Interviewer: The target is dTDP-4-dehydrorhamnose reductase from Gammaproteobacteria.

Target sequence: MRILLTGKNGQLGRCFQDAVAGSKHELFAFDSTELNIASAQQVTAIFAEVKPDIVVNAAAYTAVDKAETESEMAHAVNEAGVKHLAQAAESLGIPVIHVSTDYVFDGLAVEPYKPSDQTAPQGVYGASKLAGEQALAQVATRYLVLRTAWVFSEYGNNFVKTMLRLATERNALSVVADQYGCPTYAGDLAKAILALCDQYEQTGELAWGVHHYCGDLPTSWHGFARTIFAKGLKHGAIDKIPQLTAISTDQYPTPAKRPEYSVLNTDTLAELGVQASNWLMALDRVMNKLQGNAK

Starting minibinder: MERVLDKFEDNLDELMNMSDEELKEFFEEQIEKLDEEEREEFRKHFKKAMGDKEMDMENIRDFLITILIIMMMDRF

Backbone model:
Amino acid sequence: MRILLTGKNGQLGRCFQDAVAGSKHELFAFDSTELNIASAQQVTAIFAEVKPDIVVNAAAYTAVDKAETESEMAHAVNEAGVKHLAQAAESLGIPVIHVSTDYVFDGLAVEPYKPSDQTAPQGVYGASKLAGEQALAQVATRYLVLRTAWVFSEYGNNFVKTMLRLATERNALSVVADQYGCPTYAGDLAKAILALCDQYEQTGELAWGVHHYCGDLPTSWHGFARTIFAKGLKHGAIDKIPQLTAISTDQYPTPAKRPEYSVLNTDTLAELGVQASNWLMALDRVMNKLQGNAK
Amino acid sequence: MERVLDKFEDNLDELMNMSDEELKEFFEEQIEKLDEEEREEFRKHFKKAMGDKEMDMENIRDFLITILIIMMMDRF
């Protein structure tokens, strides 16, 4: 199939390019300088040129704190941009796979959020992403929304690479311990999306609607940092483990509110044969890739 | 405090790629630019987060790096 990918230079976008390179699909990948989804004209022109069979949208405004003062920009990309993709895809009669966020929830749950659970975003970023999900659902006949959380990879800027870098330069670090979620390897998310593309090619159908894809083991950011350091030492990415202090969210000022609980239920994709990310094993793979790309 | 957070927001991608030494220099610049009212607000937030620790440059940098980590945690 001819796959159109937006957001090619992000973590997922780069992992998806790697995953597709081993497949029979033709990938047409764009970053925001080549395709700004906030521009309906650019979307229309690129769809007319490429004539894709399926769209994978990994483009988003992702500056969570900055969104609090840039609501128009956040919505231009996360809502209007998604609407533009939905309109262009519907005019061609093709599906959209769109990546969304755990920030659509209020963070007050005591058990994993189901795709059908009530949304209540607490900030501009989450609100703009939810508005995009709603715009997609209003316009597109065939779509998948994949909500994910705590994405990491060998690419870009992320928590794993930040923790490893700081551990080489500092004796002690403080990380919040009162926020829970599931770390998600972008490479596993990319393979999940590719498997969904393969199912669509084989059958012409998917389980349209909202699904969740995340890592398979809940932890705190503090617990995640501990795991990163243990594996970093094992793989030689760091030579000592810094002293790691557990702190609470309310001790430190930040512009945007962070959810206390963001564990997502992934059963609806597991029922389709798409298993949650084994992020402990994925961390070992990421450590190996970072050591091989340590230049 | 708000001025410092605004600078973190505006420069987050760049800050995520800075060495510890570059971060230290950036933080010292931002603290130096604060007026009297801003310094008082900063001290209140520092005390809430750091408790009884002395407000020296080492502890100020620890406080600010912790905020930066929190702001980076959810980058997609």

All structures and binding changes here are computed predictions, not measurements.

The first design is I70M+F76Q. Binder I70 rests against the target's V176, Y252 and T254, and F76 against its T62, V99, T148 and V151. Does this make a better binder?

Designer: Yes, by prediction, and it becomes the baseline. M70 keeps the same partners, while Q76 only grazes its neighbors. Flexible methionine may fit better, or glutamine may suit partly polar surroundings, but neither can be credited alone.

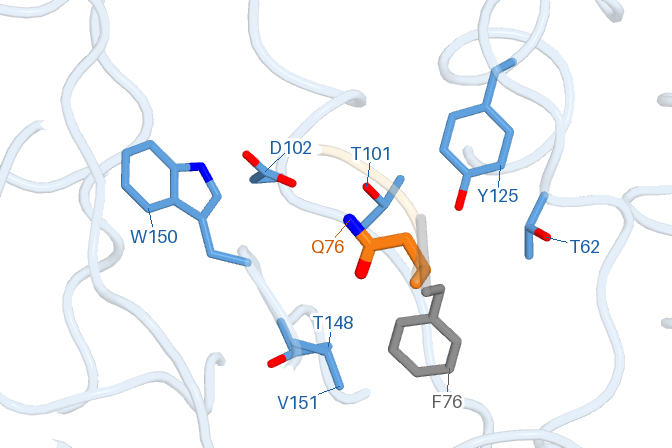
F76Q near the target's T62, Y125, T148 and V151, with the old side chain gray, the new one orange and target residues blue. These views use one predicted model apiece and draw its polar contacts as dashes; some don't hold up in repeat predictions, and the text doesn't count them.

Interviewer: In the binder's first helix, D10 forms a salt bridge with the target's K66. Does D10H weaken the interaction?

Designer: Yes, in the model it does, so D10 stays. Histidine only brushes the target's K66 and E70. Being mostly uncharged, it probably cannot replace aspartate's attraction to lysine.

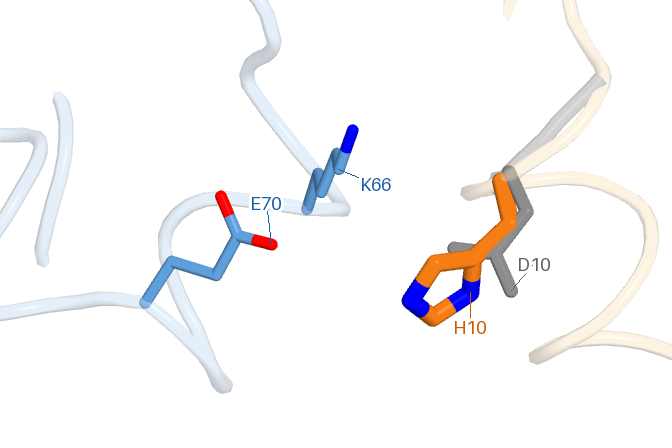
D10H beside the target's K66 and E70.

Interviewer: D62, in the binder's fourth helix, pairs with the target's R170. Should D62E bind worse than the baseline?

Designer: No, predicted binding is about the same, and D62 stays. Glutamate loses the salt bridge and just skims the target's R170 and S174. Keeping a negative charge nearby may be enough.

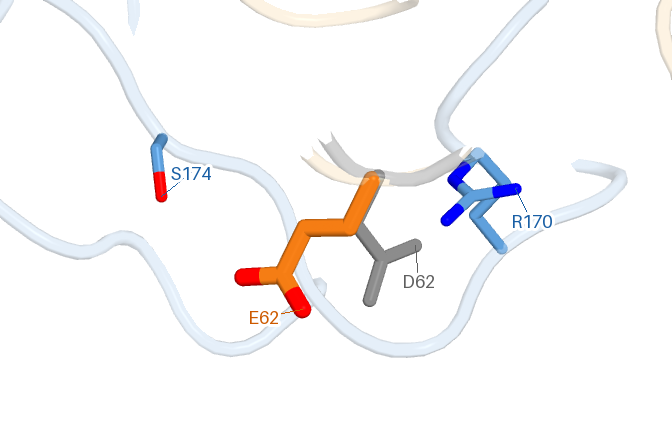
D62E beside the target's R170 and S174.

Interviewer: R75, in the binder's tail, lightly touches the target's Q11, V151 and N157. Does R75A improve the binder?

Designer: No, the prediction is no different, and it isn't adopted. Alanine has similarly faint contacts, now including the target's N158, so the long charged side chain seems to contribute little.

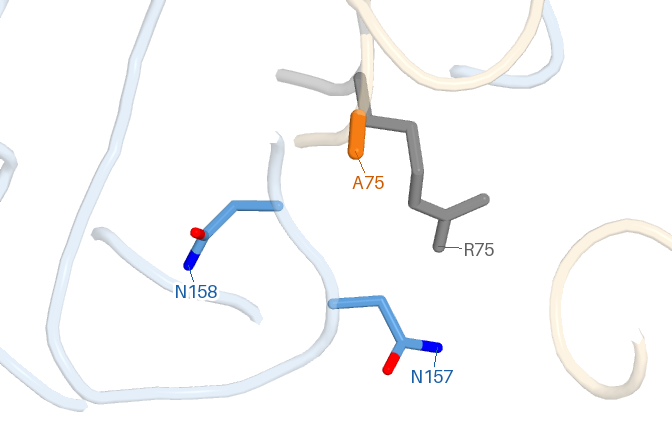
R75A near the target's N157 and N158.

Interviewer: Binder M16 makes a backbone hydrogen bond to the target's R165, and M72 lies against its N158, F159 and T162. Does M16Q+M72Q loosen the interaction?

Designer: No, computed binding is essentially unaffected, and the baseline stands. Q16 keeps that bond, which needs no particular side chain, and meets the target's N157. Q72 only grazes the target's T162, and binder M71 loses a backbone bond to the target's R258. Neither methionine looks essential.

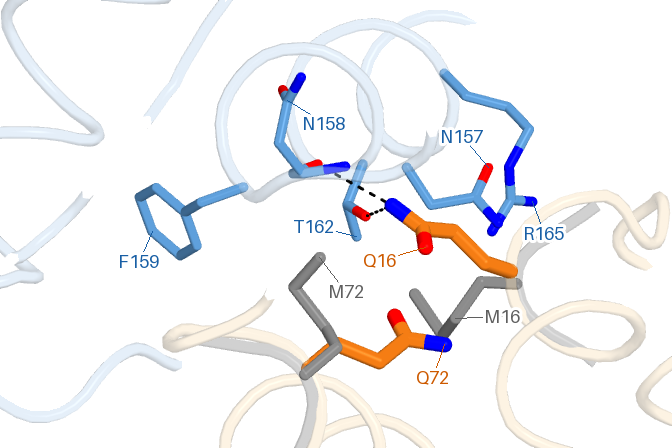
M16Q+M72Q among the target's N157, N158, F159, T162 and R165.

Interviewer: H45, in the binder's third helix, leans on the target's P253. Would H45N be expected to bind worse?

Designer: No, about equally, so H45 remains. Asparagine reaches the same proline, suggesting this contact doesn't require a ring.

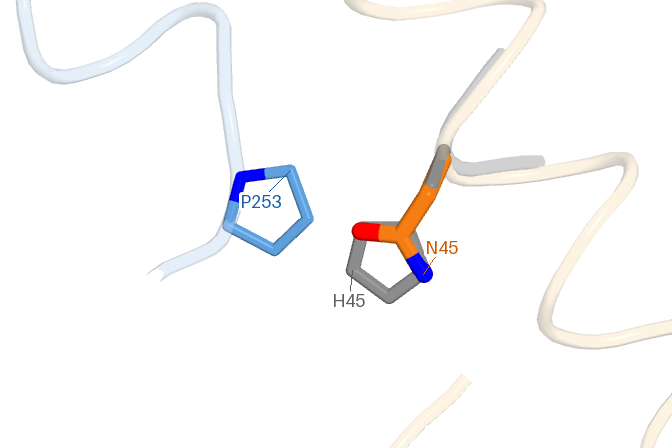
H45N against the target's P253.

Interviewer: Binder M1 also meets the target's P253, while M73 sits against its F159, V176 and W221. Is M1P+M73Q a better binder?

Designer: No, it is predicted to be comparable and isn't kept. P1 scarcely reaches the target's proline. Q73 loses the valine contact but keeps both aromatic partners and hydrogen-bonds to the target's Q179. That bond may offset lost hydrophobic packing, though neighboring contacts shift too.

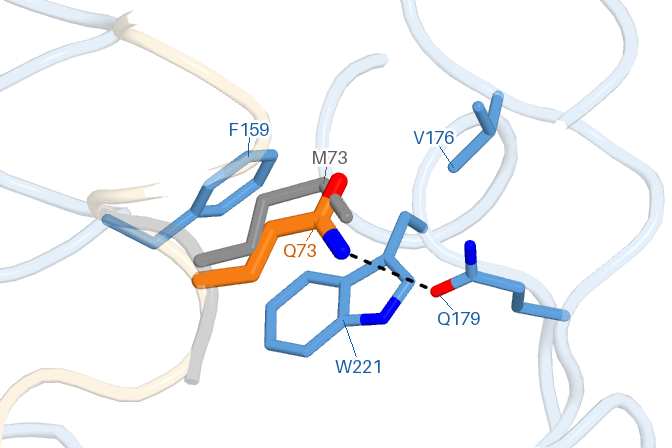
M73Q among the target's F159, V176, Q179 and W221.

Interviewer: Binder L5 lies on the target's P253 and P255, and I69 on its M163 and L166. Does L5E+I69V weaken the interaction?

Designer: Yes, the modelled interaction weakens, so both are dropped. E5 finds no stable partner, and V69 contacts the target's F159 and M163 but not L166. Binder M1, F63 and I67 also come away from the target's P253. Charge probably suits the prolines poorly, and valine may be too short, but either could be responsible.

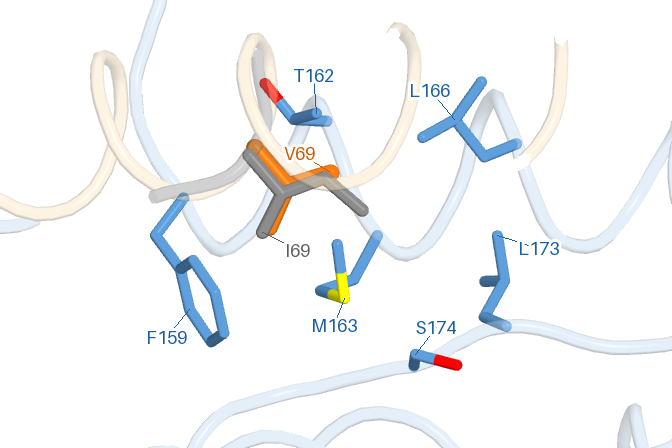
I69V near the target's F159, M163 and L166.

Interviewer: S19, in a binder loop, only skims the target's E169. Should S19V bind worse than the baseline?

Designer: No, the prediction is much the same, and serine stays. Valine's contact is equally faint, and a glutamate offers a hydrophobic side chain little to work with.

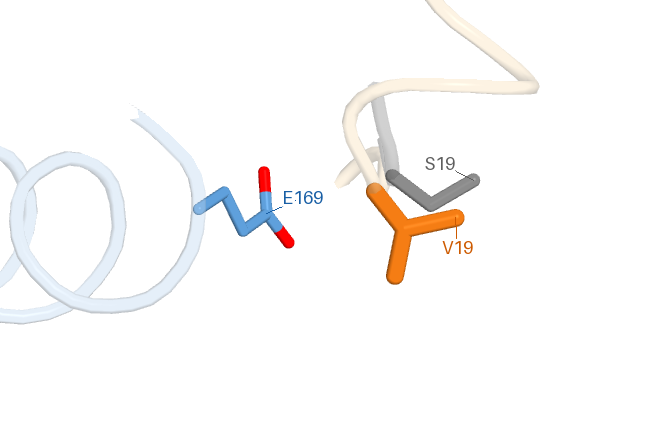
S19V beside the target's E169.

Interviewer: R61, in the binder's fourth helix, has no lasting contact with the target. Does R61M make a better binder?

Designer: Yes, predicted binding improves, and this becomes the baseline. M61 only brushes the target's R170, so removing a positive charge near that arginine may be what helps. Binder I65 also gains contact with the target's L166, and M70 a backbone bond to its R258, while binder M72 shifts from the target's F159 and T162 toward N157.

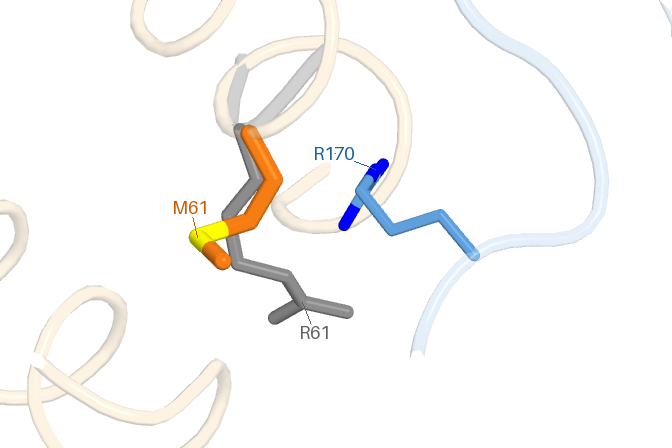
R61M near the target's R170.

Interviewer: Binder E9 touches the target's D65, K66 and P255, with its charge close to that aspartate's. Binder M72 now rests on the target's N157 and N158. Does E9A+M72Q weaken binding?

Designer: No, it is essentially unchanged in the model, and neither is kept. A9 still touches the target's D65 and K66, and Q72 hydrogen-bonds to its N158 backbone. Relief from repulsion may be offset by the loss of binder D10's salt bridge.

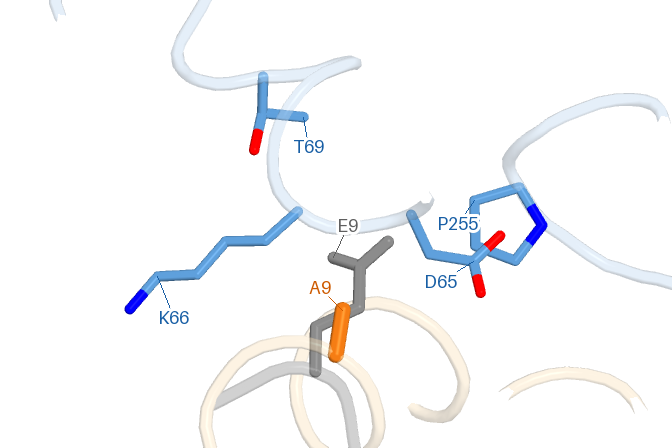
E9A near the target's D65, K66 and P255.

Interviewer: And M72Q alone, beside those same target asparagines? Should it bind worse?

Designer: No, it is expected to match the baseline, which stands. Glutamine hydrogen-bonds to the target's T162 and N158 backbone. Those bonds may merely repay the cost of taking a polar group out of water.

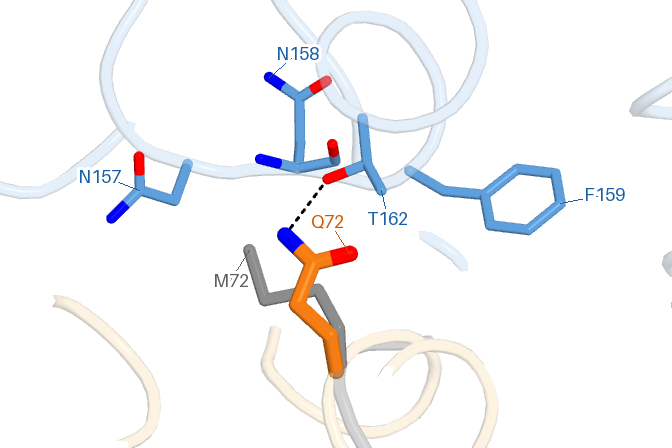
M72Q among the target's N157, N158, F159 and T162.

Interviewer: Binder M71, in the fourth helix, presses against the target's D65. Is M71S an improvement?

Designer: No, it is a worse binder by prediction, so M71 stays. Serine hardly reaches the target's D65 and R258. Methionine's length probably fills space that serine leaves empty, and serine is also less favorable in a helix.

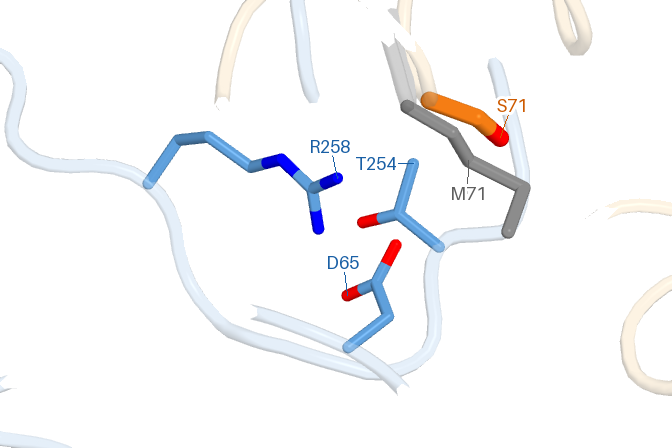
M71S near the target's D65, T254 and R258.

Interviewer: Binder M1 touches the target's P253. M70 nestles against the target's V176, T249, Y252 and T254, with a backbone bond to R258. Does M1L+M70D weaken the interaction?

Designer: Yes, computed binding is weaker, and the baseline holds. L1 keeps its proline contact, but D70 retains only the target's T254 and the backbone bond. A short, charged side chain in that largely hydrophobic site is the likelier cause, though it isn't tested alone.

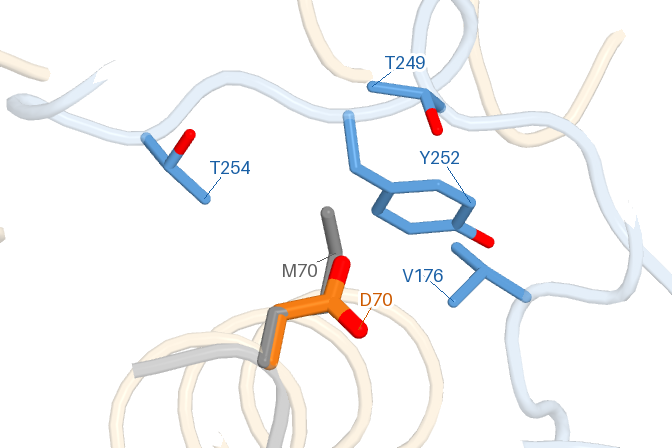
M70D among the target's V176, T249, Y252 and T254.

Interviewer: Binder D62 has its salt bridge to the target's R170, and M73 lies against the target's F159, V176 and W221. Should D62K+M73F bind worse?

Designer: Yes, far worse by prediction, and it is set aside. K62 loses the bridge and puts a positive charge near the arginine. F73 keeps the same partners, though its rigid ring could crowd them. Repulsion is plausible, but the two effects can't be separated.

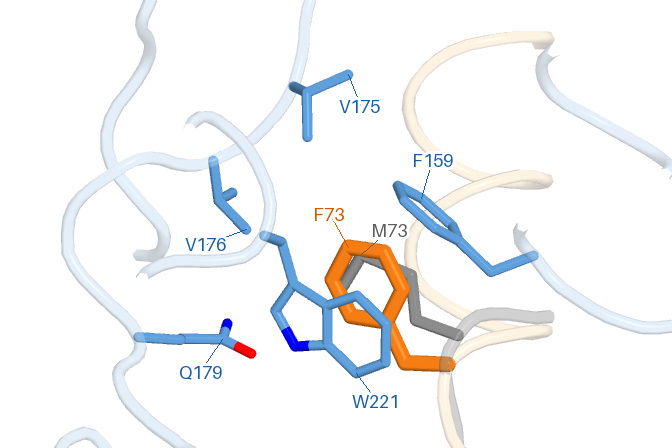
M73F among the target's F159, V176, Q179 and W221.

Interviewer: Which design is best overall?

Designer: R61M+I70M+F76Q, which has a confidently modelled interface and is predicted to bind better than the starting design.

Its sequence: MERVLDKFEDNLDELMNMSDEELKEFFEEQIEKLDEEEREEFRKHFKKAMGDKEMDMENIMDFLITILIMMMMDRQ

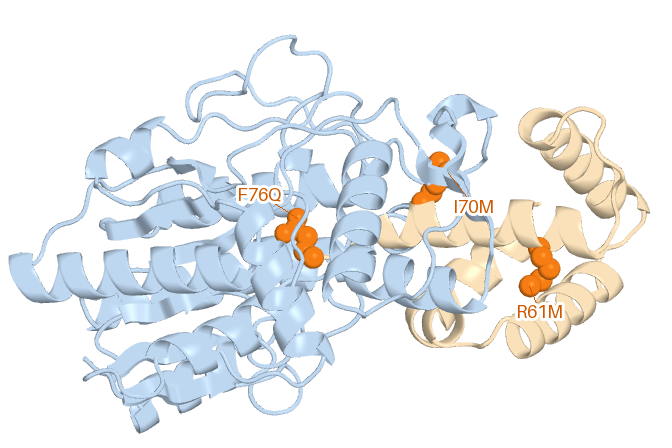
The whole final complex, with the target pale blue, the binder pale orange and side chains that differ from the start as orange spheres.

Interviewer: What does this target want from a binder?

Designer: The predictions favor hydrophobic packing from the binder's fourth helix: I69 against the target's M163 and L166, M70 against its V176 and Y252, and a long side chain at binder position 71. Binder L5, F63 and I67 cover the target's P253. Flexible methionine or glutamine appears acceptable at binder positions 72 and 73.

Around that core, they favor aspartate at binder position 10 for the target's K66, and an acid at 62 with uncharged methionine at 61 near the target's R170. Binder D20 and D74 form salt bridges with the target's R170 and R258, though neither is varied.

The single replacements argue against histidine at binder position 10 and serine at 71. With less certainty, because they come in pairs, the predictions also discourage acids at 5 and 70, valine at 69, lysine at 62 and phenylalanine at 73.